# A nanobody against a Leifsonia KTSC domain-containing protein

The binder covers a patch of loops, a little strand and an adjoining helical face, where aromatic side chains lie among charged ones. This surface belongs to a KTSC domain-containing protein from an unclassified Leifsonia, and the sequence may represent just one domain.

Target: MNHEQYVQKMSEIGYSREDAEDLIWLSKDSSDLVLRTFNFVPTAEGLYEIWISGDRDDFFRVSGPNGEEFLGTLSDAYEYVFERKRKWREKQARAQQQPE

Starting nanobody: QVKLEESGGGLVQAGGSLRLSCAASGRTDDIDIMGWFRQTPGKERELVAAIWLETGTTHYADSVKGRFTISRDNAKSTVYLQMNSLKPEDTAVYYCAAYNLDGFREYWGPGTQVTVSS

Co-folded model of the target and the binder:
């Protein structure tokens, strides 16, 4: 998945181009992190870590699917964000159908 | 809306152990990460340990590696911090935190005092 494919898939689940792009920051290194964003941090081997925060500057390295810390290609990182937001949209849709 | 309640703090001699618990209640199914921070007067709060609830992946501050263990009980919506080989520099208020990263929400407990005497 490249950037344009990511934007297209995000639009299919209700994200504008601007909103989809604002979710991602292509960091120069581990000191270049943005709040409330999936930070794609390059490694020496050309793979990427993903770092994320909530409201504060407490950044967490994202967990991979098998319980290790995420490490993958740029394509894998885009796919991770899309899959995470697809699941979040499903949770929001389900909550609206069964309001408490 | 998530409410966090810590327990297990107190006074202990150096070399001793304590176990902190943090119970989450409310809308807990959206919580991705729970963890522990600590703060001493005049210093910024620092991360101690965190755990991804779905996968069990853990992270620790260098100062506590090998001495502290974070664990989870997802059925009870609870995390634990086992603190062994305690040192006077571990003295702080310990805060439980929970994060809904997709909703960009974070929740904090009121904190529990841990005091390690020499």
């Amino acid at each position: 998945m490249n950037h344009e494919q990511y934007v297209q898939k995000m639009s299919e689940i209700g994200y504008s181009r601007e909103d989809a792009e604002d979710l991602i920051w292509l960091s120069k290194d581990s000191s270049d992190l943005v709040l409330r964003t999936f930070n794609f941090v390059p490694t020496a081997e050309g793979l990427y870590e993903i770092w994320i925060s909530g409201d504060r500057d407490d950044f967490f390295r994202v967990s991979g699917p098998n319980g290790e810390e995420f490490l993958g290609t740029l394509s894998d990182a885009y796919e991770y964000v899309f899959e995470r937001k697809r699941k979040w949209r499903e949770k929001q849709a389900r909550a609206q159908q069964q309001p408490e | 809306q998530v409410k966090l309640e810590e327990s297990g703090g107190g006074l202990v001699q150096a070399g001793g152990s304590l176990r902190l618990s943090c119970a989450a209640s409310g809308r807990t199914d959206d919580i991705d990460i729970m963890g522990w921070f600590r703060q001493t007067p005049g210093k910024e709060r620092e991360l101690v340990a965190a755990i991804w609830l779905e996968t069990g992946t853990t992270h620790y501050a260098d100062s506590v590696k090998g001495r502290f263990t974070i664990s989870r009980d997802n059925a009870k919506s609870t995390v634990y911090l086992q603190m062994n080989s305690l040192k006077p520099e571990d003295t702080a208020v310990y805060y439980c935190a929970a994060y809904n990263l997709d909703g960009f929400r974070e929740y904090w407990g009121p904190g529990t005092q841990v005091t390690v005497s020499s």

All structures and outcomes here are computer predictions, and none is a measurement. Residues are numbered sequentially along each chain, without an antibody numbering scheme. Every swap is in the binder, and each variant is built on, and compared with, the best design so far.

## CDR3 and its surroundings

Problem: What does p.Leu101Gln do in the middle of CDR3?

Solution: Predicted affinity falls. Leucine packs against target Ile52. Glutamine keeps that contact, reaches target Phe38 and hydrogen-bonds to target Tyr80 and Arg84. The new bonds may not repay the cost of stripping water from an amide in partly hydrophobic surroundings.

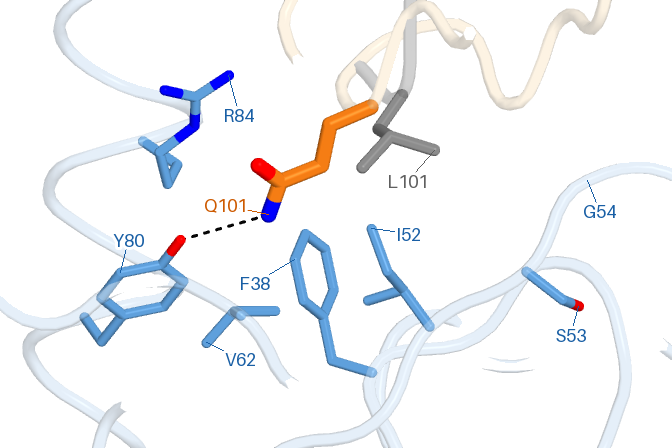
The p.Leu101Gln swap near target Phe38, Ile52, Tyr80 and Arg84, with the old side chain gray, the new one orange and target residues blue. Only one of the repeated predictions is pictured each time, with dashes for its possible hydrogen bonds; the text counts only contacts that most of the models share.

Problem: How does p.Asp102Asn fare at the next position?

Solution: It is expected to reduce affinity. Aspartate forms salt bridges with target Arg84 and Lys85 and rests against target Trp88. Asparagine has a similar shape but no charge, and the variant cannot be placed reliably on the target. The charge probably matters.

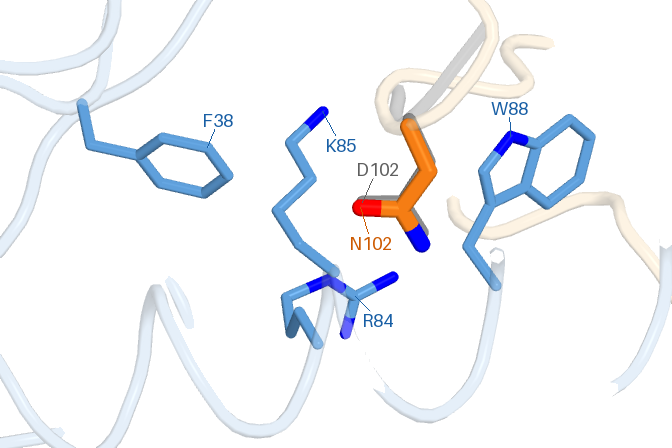
The p.Asp102Asn swap with target Arg84, Lys85 and Trp88.

Problem: What happens when p.Asp102Gln is paired with p.Ile33Ala in CDR1?

Solution: Predicted affinity drops sharply. Glutamine cannot make the aspartate's salt bridges, and alanine removes most of a side chain that packs on target Phe60. No dependable binding arrangement emerges, and either swap could be responsible.

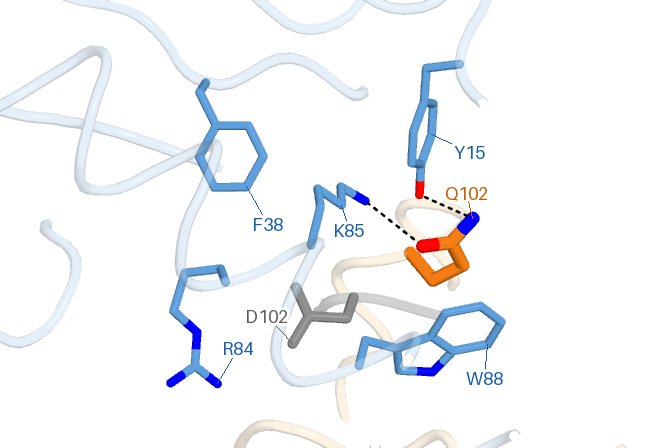
The p.Asp102Gln swap with target Arg84, Lys85 and Trp88.

Problem: And if that side chain is removed altogether, with p.Asp102Gly?

Solution: The variant's predicted affinity is far below that of the starting design, and its placement is uncertain. Glycine gives up both the charge and the packing against the target's helix, and may also loosen CDR3.

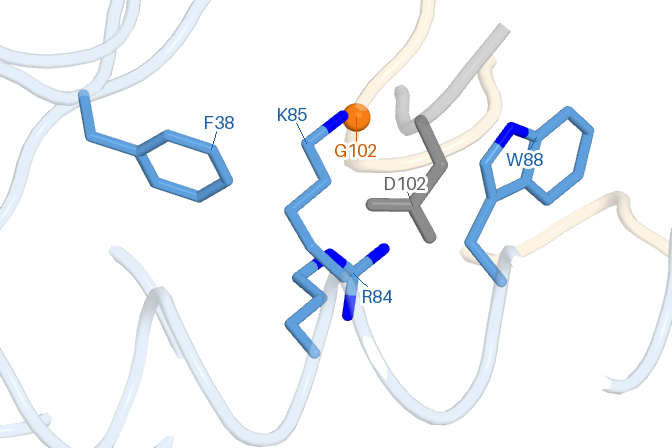
The p.Asp102Gly variant laid onto the earlier design's pose, with target Arg84, Lys85 and Trp88.

Problem: What follows from shortening another CDR3 residue, with p.Asn100Ala?

Solution: Predicted affinity decreases greatly. Asparagine lies against target Trp88, whereas the alanine variant has no trustworthy pose to inspect. One lost contact hardly explains so much, so alanine may be too small to support the loop's shape.

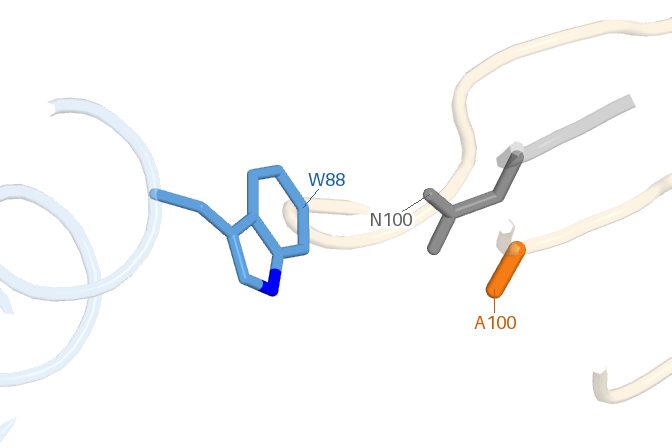
The p.Asn100Ala swap beside target Trp88.

Problem: How does p.Tyr99Pro work out near the start of CDR3?

Solution: A large fall in affinity is predicted, with no convincing docked structure. Tyrosine packs on target Phe60 and hydrogen-bonds to target Asp58. Proline lacks both the aromatic ring and the hydroxyl, and could distort the backbone too.

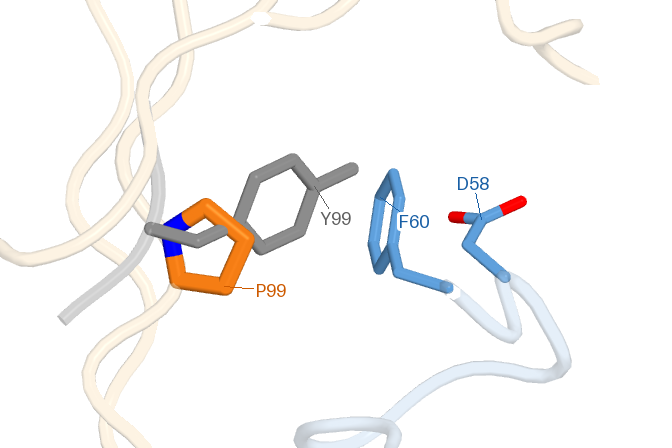
The p.Tyr99Pro swap with target Asp58 and Phe60.

Problem: What do p.Gly103Pro and p.Glu106Leu do together in CDR3?

Solution: The pair is expected to reduce affinity. Position 103 only grazes target Trp88 either way. Glu106 has a salt bridge to target Arg56 and hydrogen bonds to the backbone there, though it sits near the like charges of target Asp55 and Asp58. Leucine trades all this for packing on target Gly54. This variant cannot separate the two effects.

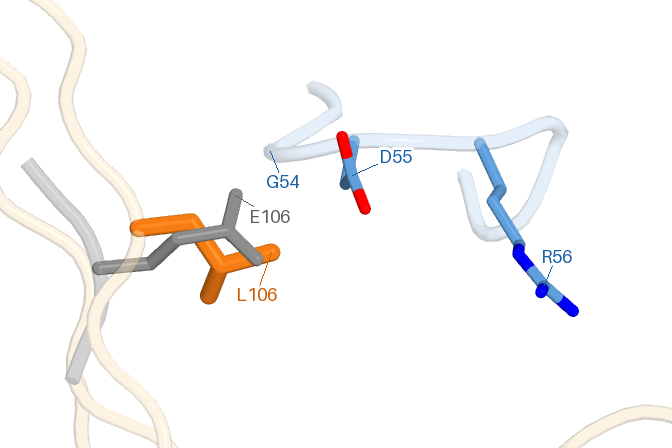
The p.Glu106Leu swap with target Gly54, Asp55 and Arg56.

## CDR2 and the target's loop around Gly67

Problem: What is the effect of p.Thr57Leu in CDR2?

Solution: Predicted affinity rises, making this the best design so far. Threonine hydrogen-bonds to target Ser63 and the backbone of target Gly67. Leucine gives up those bonds but packs against both residues and extends to target Glu68 and Glu69. Broader coverage seems to be worth more here than polar bonds that water can also supply.

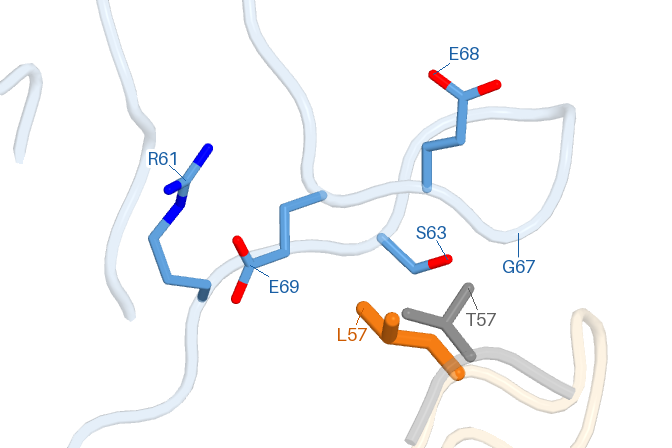
The p.Thr57Leu swap with target Ser63, Gly67, Glu68 and Glu69.

## The two flanks of CDR3

Problem: With Leu57 in place, what does p.Phe104Trp do?

Solution: Predicted affinity is essentially unchanged, so phenylalanine stays. It touches target Leu23, Arg36 and Ile52, while tryptophan touches target Arg36, Thr37, Phe38 and Ser53. Binder Asp30 and Asn100 also lose contact with target Trp88, so gains and losses may cancel.

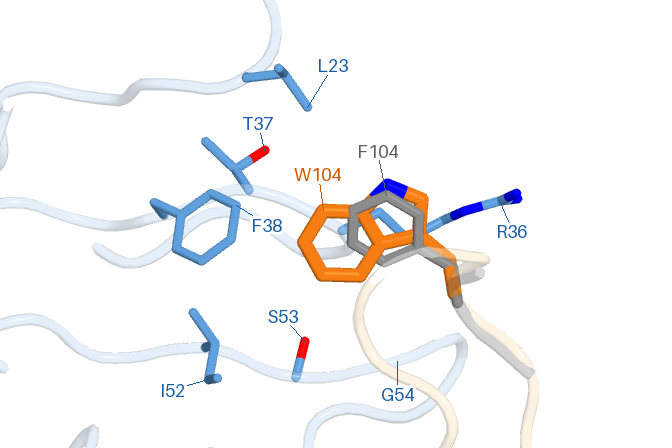
The p.Phe104Trp swap with target Leu23, Arg36, Thr37, Phe38, Ile52 and Ser53.

Problem: What comes of combining p.Asn100Leu and p.Arg105Glu in CDR3?

Solution: Predicted affinity increases, and both swaps are carried forward. Position 100 leaves target Trp88, and neither new side chain holds a lasting contact with the target. Binder Phe104 gains target Thr37 and Phe38 while losing Leu23. The benefit may come from loop shape or overall charge, but cannot be assigned to either swap. Asparagine itself is evidently dispensable in this setting.

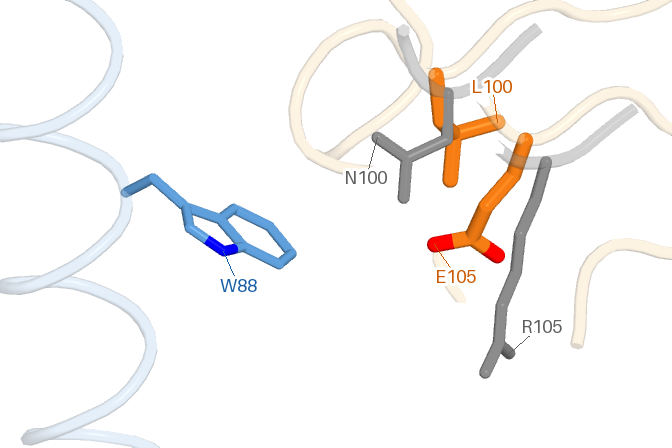
The p.Asn100Leu and p.Arg105Glu swaps, with target Trp88.

## CDR1 and CDR2 at the rim

Problem: Does a longer acid in CDR1, p.Asp29Glu, make a difference?

Solution: Predicted affinity holds level, and the swap is not kept. Both side chains merely brush target Lys91, so the same charge on a longer arm appears to add little.

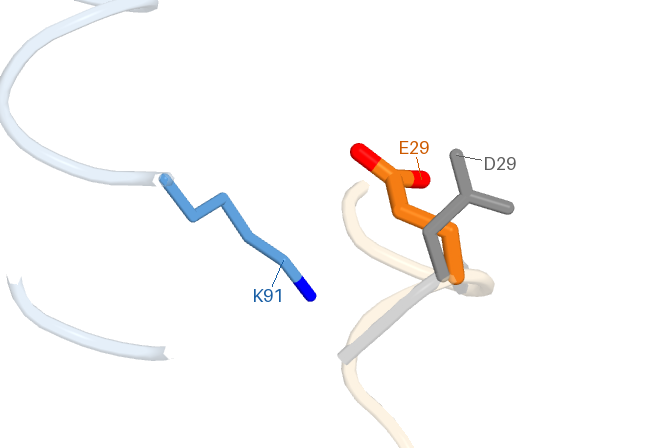
The p.Asp29Glu swap near target Lys91.

Problem: What about p.Asp29Leu together with p.Thr55Pro in CDR2?

Solution: In predicted affinity, this variant scores far below the best design so far. Position 29 still scarcely meets target Lys91, but loses its charge. Proline keeps threonine's packing on target Ser63 and Gly67 without the hydrogen bond to Ser63, and binder Leu57 slips off target Gly67. A disturbed CDR2 is plausible, though neither swap is tested alone.

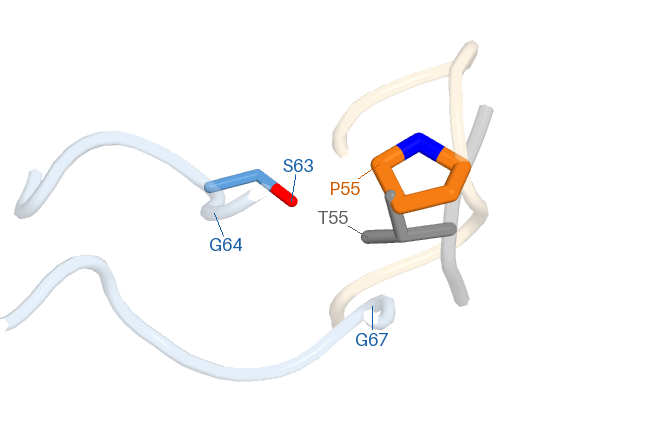
The p.Thr55Pro swap with target Ser63, Gly64 and Gly67.

Problem: How does a smaller ring fare in CDR2, with p.Trp52His?

Solution: Predicted affinity decreases. Like tryptophan, histidine hydrogen-bonds to the backbone of target Arg61 and packs on target Val62 and Ser63, although binder Leu57 loses target Gly67. The partners are much the same, but a smaller, more polar ring probably buries less surface.

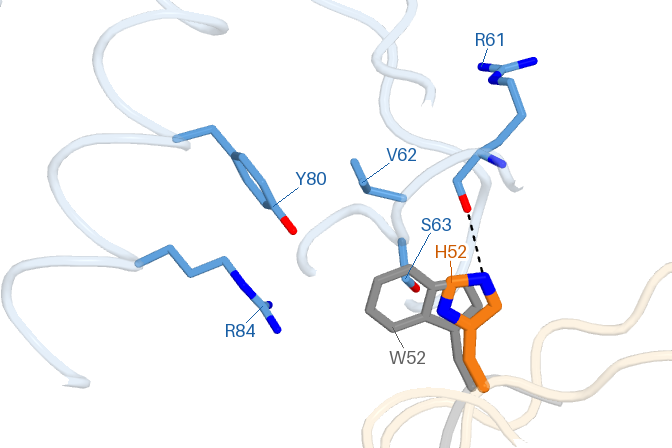
The p.Trp52His swap with target Arg61, Val62 and Ser63.

## The middle of CDR3

Problem: What does p.Phe104Trp do alongside Leu100 and Glu105?

Solution: Here it is expected to enhance affinity, and it joins the best design so far. Tryptophan keeps phenylalanine's contacts with target Arg36, Thr37 and Phe38, adds target Ile52 and Ser53, and makes a further hydrogen bond to the Arg36 backbone. Binder Leu101 and Asp102 also gain packing on target Arg84. Since the same swap was neutral earlier, the neighbouring changes may let the larger ring seat better.

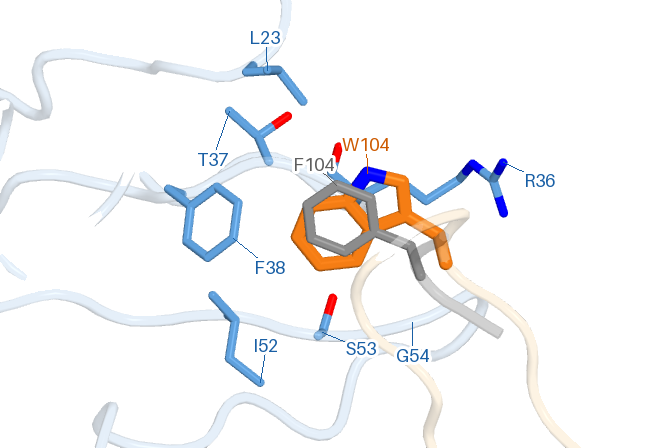
The p.Phe104Trp swap with target Arg36, Thr37, Phe38, Ile52 and Ser53.

Problem: What does p.Gly103Pro do alone, next to that tryptophan?

Solution: Predicted affinity falls. Glycine skims target Arg36 and Lys85, while proline packs on target Trp88, and binder Ile33 loses target Phe60. A stiffer turn may shift the binder at a cost the new contact does not cover.

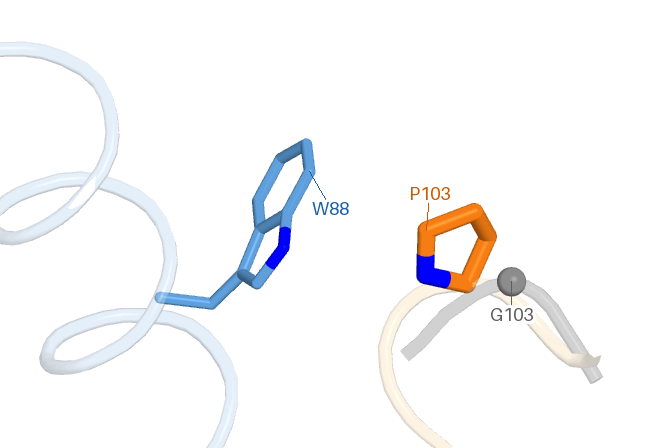
The p.Gly103Pro swap beside target Trp88.

## Around the target's Phe60 and Asp55

Problem: What results from p.Ile33Thr in CDR1 with p.Tyr99Leu in CDR3?

Solution: Predicted affinity falls steeply. Threonine still touches target Phe60, but leucine loses the tyrosine's contact with it and only just reaches target Ile52. The binder shifts, pulling its Leu47 and Ala50 off Phe60 as well. The two swaps may jointly undo the hydrophobic cluster around that ring, in unknown shares.

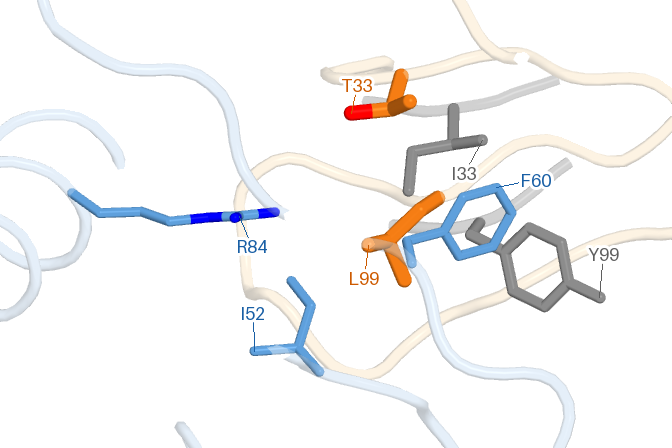
The p.Tyr99Leu and p.Ile33Thr swaps with target Ile52 and Phe60.

Problem: And p.Ile33Val combined with p.Gly103Pro?

Solution: Predicted affinity stays about the same, and neither swap is kept. Valine packs on target Phe60 as isoleucine does, and proline hardly meets target Trp88. Binder Trp52 and His59 replace Leu47 and Ala50 against Phe60. Because proline alone is unfavorable in this design, valine may offset it by permitting this repacking.

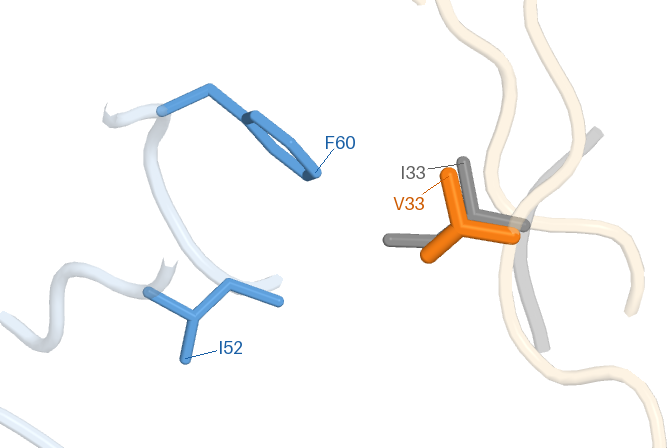
The p.Ile33Val swap with target Ile52 and Phe60.

Problem: What does a longer side chain do at the base of CDR2, with p.Ala50Gln?

Solution: It is expected to reduce affinity. Both residues pack on target Phe60, and binder His59 gains a hydrogen bond to target Glu69. The contacts do not explain the decline, though a bulky amide may suit the aromatic face less than a methyl group.

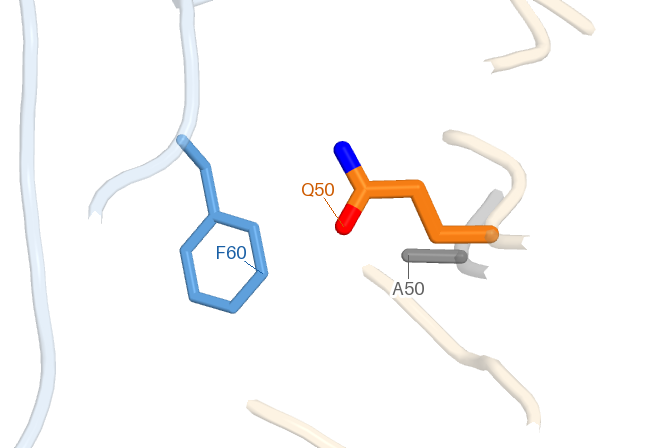
The p.Ala50Gln swap beside target Phe60.

Problem: What does p.Glu106Leu do by itself in CDR3?

Solution: Predicted affinity shows little change, so glutamate stays. In this design it packs on target Gly54 and Asp55 and hydrogen-bonds to the Asp55 backbone, while sitting near that residue's negative charge. Leucine makes only glancing contact, so lost attraction and relieved repulsion may balance.

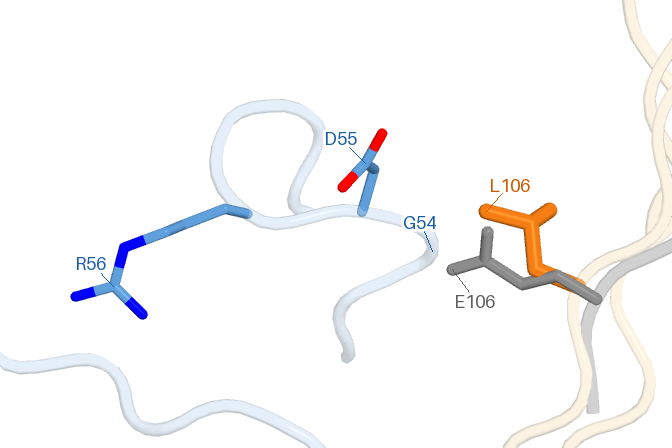
The p.Glu106Leu swap with target Gly54, Asp55 and Arg56.

## The whole interface

The best design overall carries p.Thr57Leu, p.Asn100Leu, p.Phe104Trp and p.Arg105Glu. Its predicted affinity is far above that of the starting nanobody, and its interface is modelled with confidence.

Final nanobody: QVKLEESGGGLVQAGGSLRLSCAASGRTDDIDIMGWFRQTPGKERELVAAIWLETGLTHYADSVKGRFTISRDNAKSTVYLQMNSLKPEDTAVYYCAAYLLDGWEEYWGPGTQVTVSS

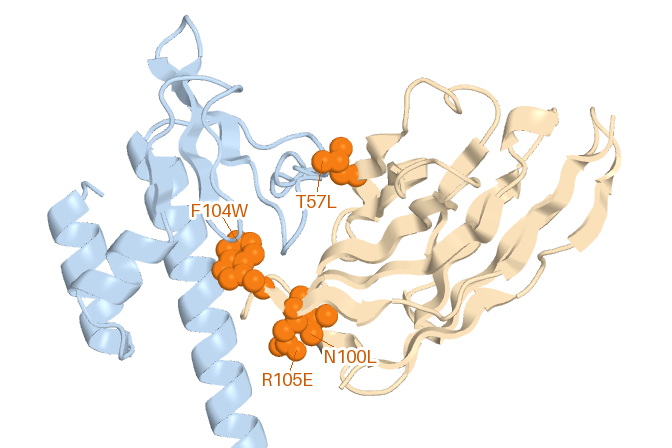
The final complex, with the target pale blue, the binder pale orange and the side chains that differ from the start as orange spheres.

Against the target's helix, the predictions favor a negative charge, with binder Asp102 pairing with target Arg84 and Lys85. Binder Asp32 and Asp30 add salt bridges to target Arg84 and Lys91, though neither is tested by a swap. Around target Phe60 they favor nonpolar packing from an aromatic Tyr99, a branched aliphatic residue at 33 and a small Ala50, with leucine at binder position 101 against target Ile52.

Broad side chains suit the flanks. In CDR2, Trp52 and Leu57 cover the target's loop from Arg61 to Glu69, with Thr55 bonding to target Ser63. In CDR3, Trp104 spans target Arg36 to Phe38, and its predicted advantage appears only alongside Leu100 and Glu105. Binder positions 29 and 106 tolerate some change.

The predictions argue against neutralizing binder Asp102, shrinking position 100 to alanine or Trp52 to histidine, putting glutamine at 50 or 101, and introducing proline at 99 or, on its own, at 103.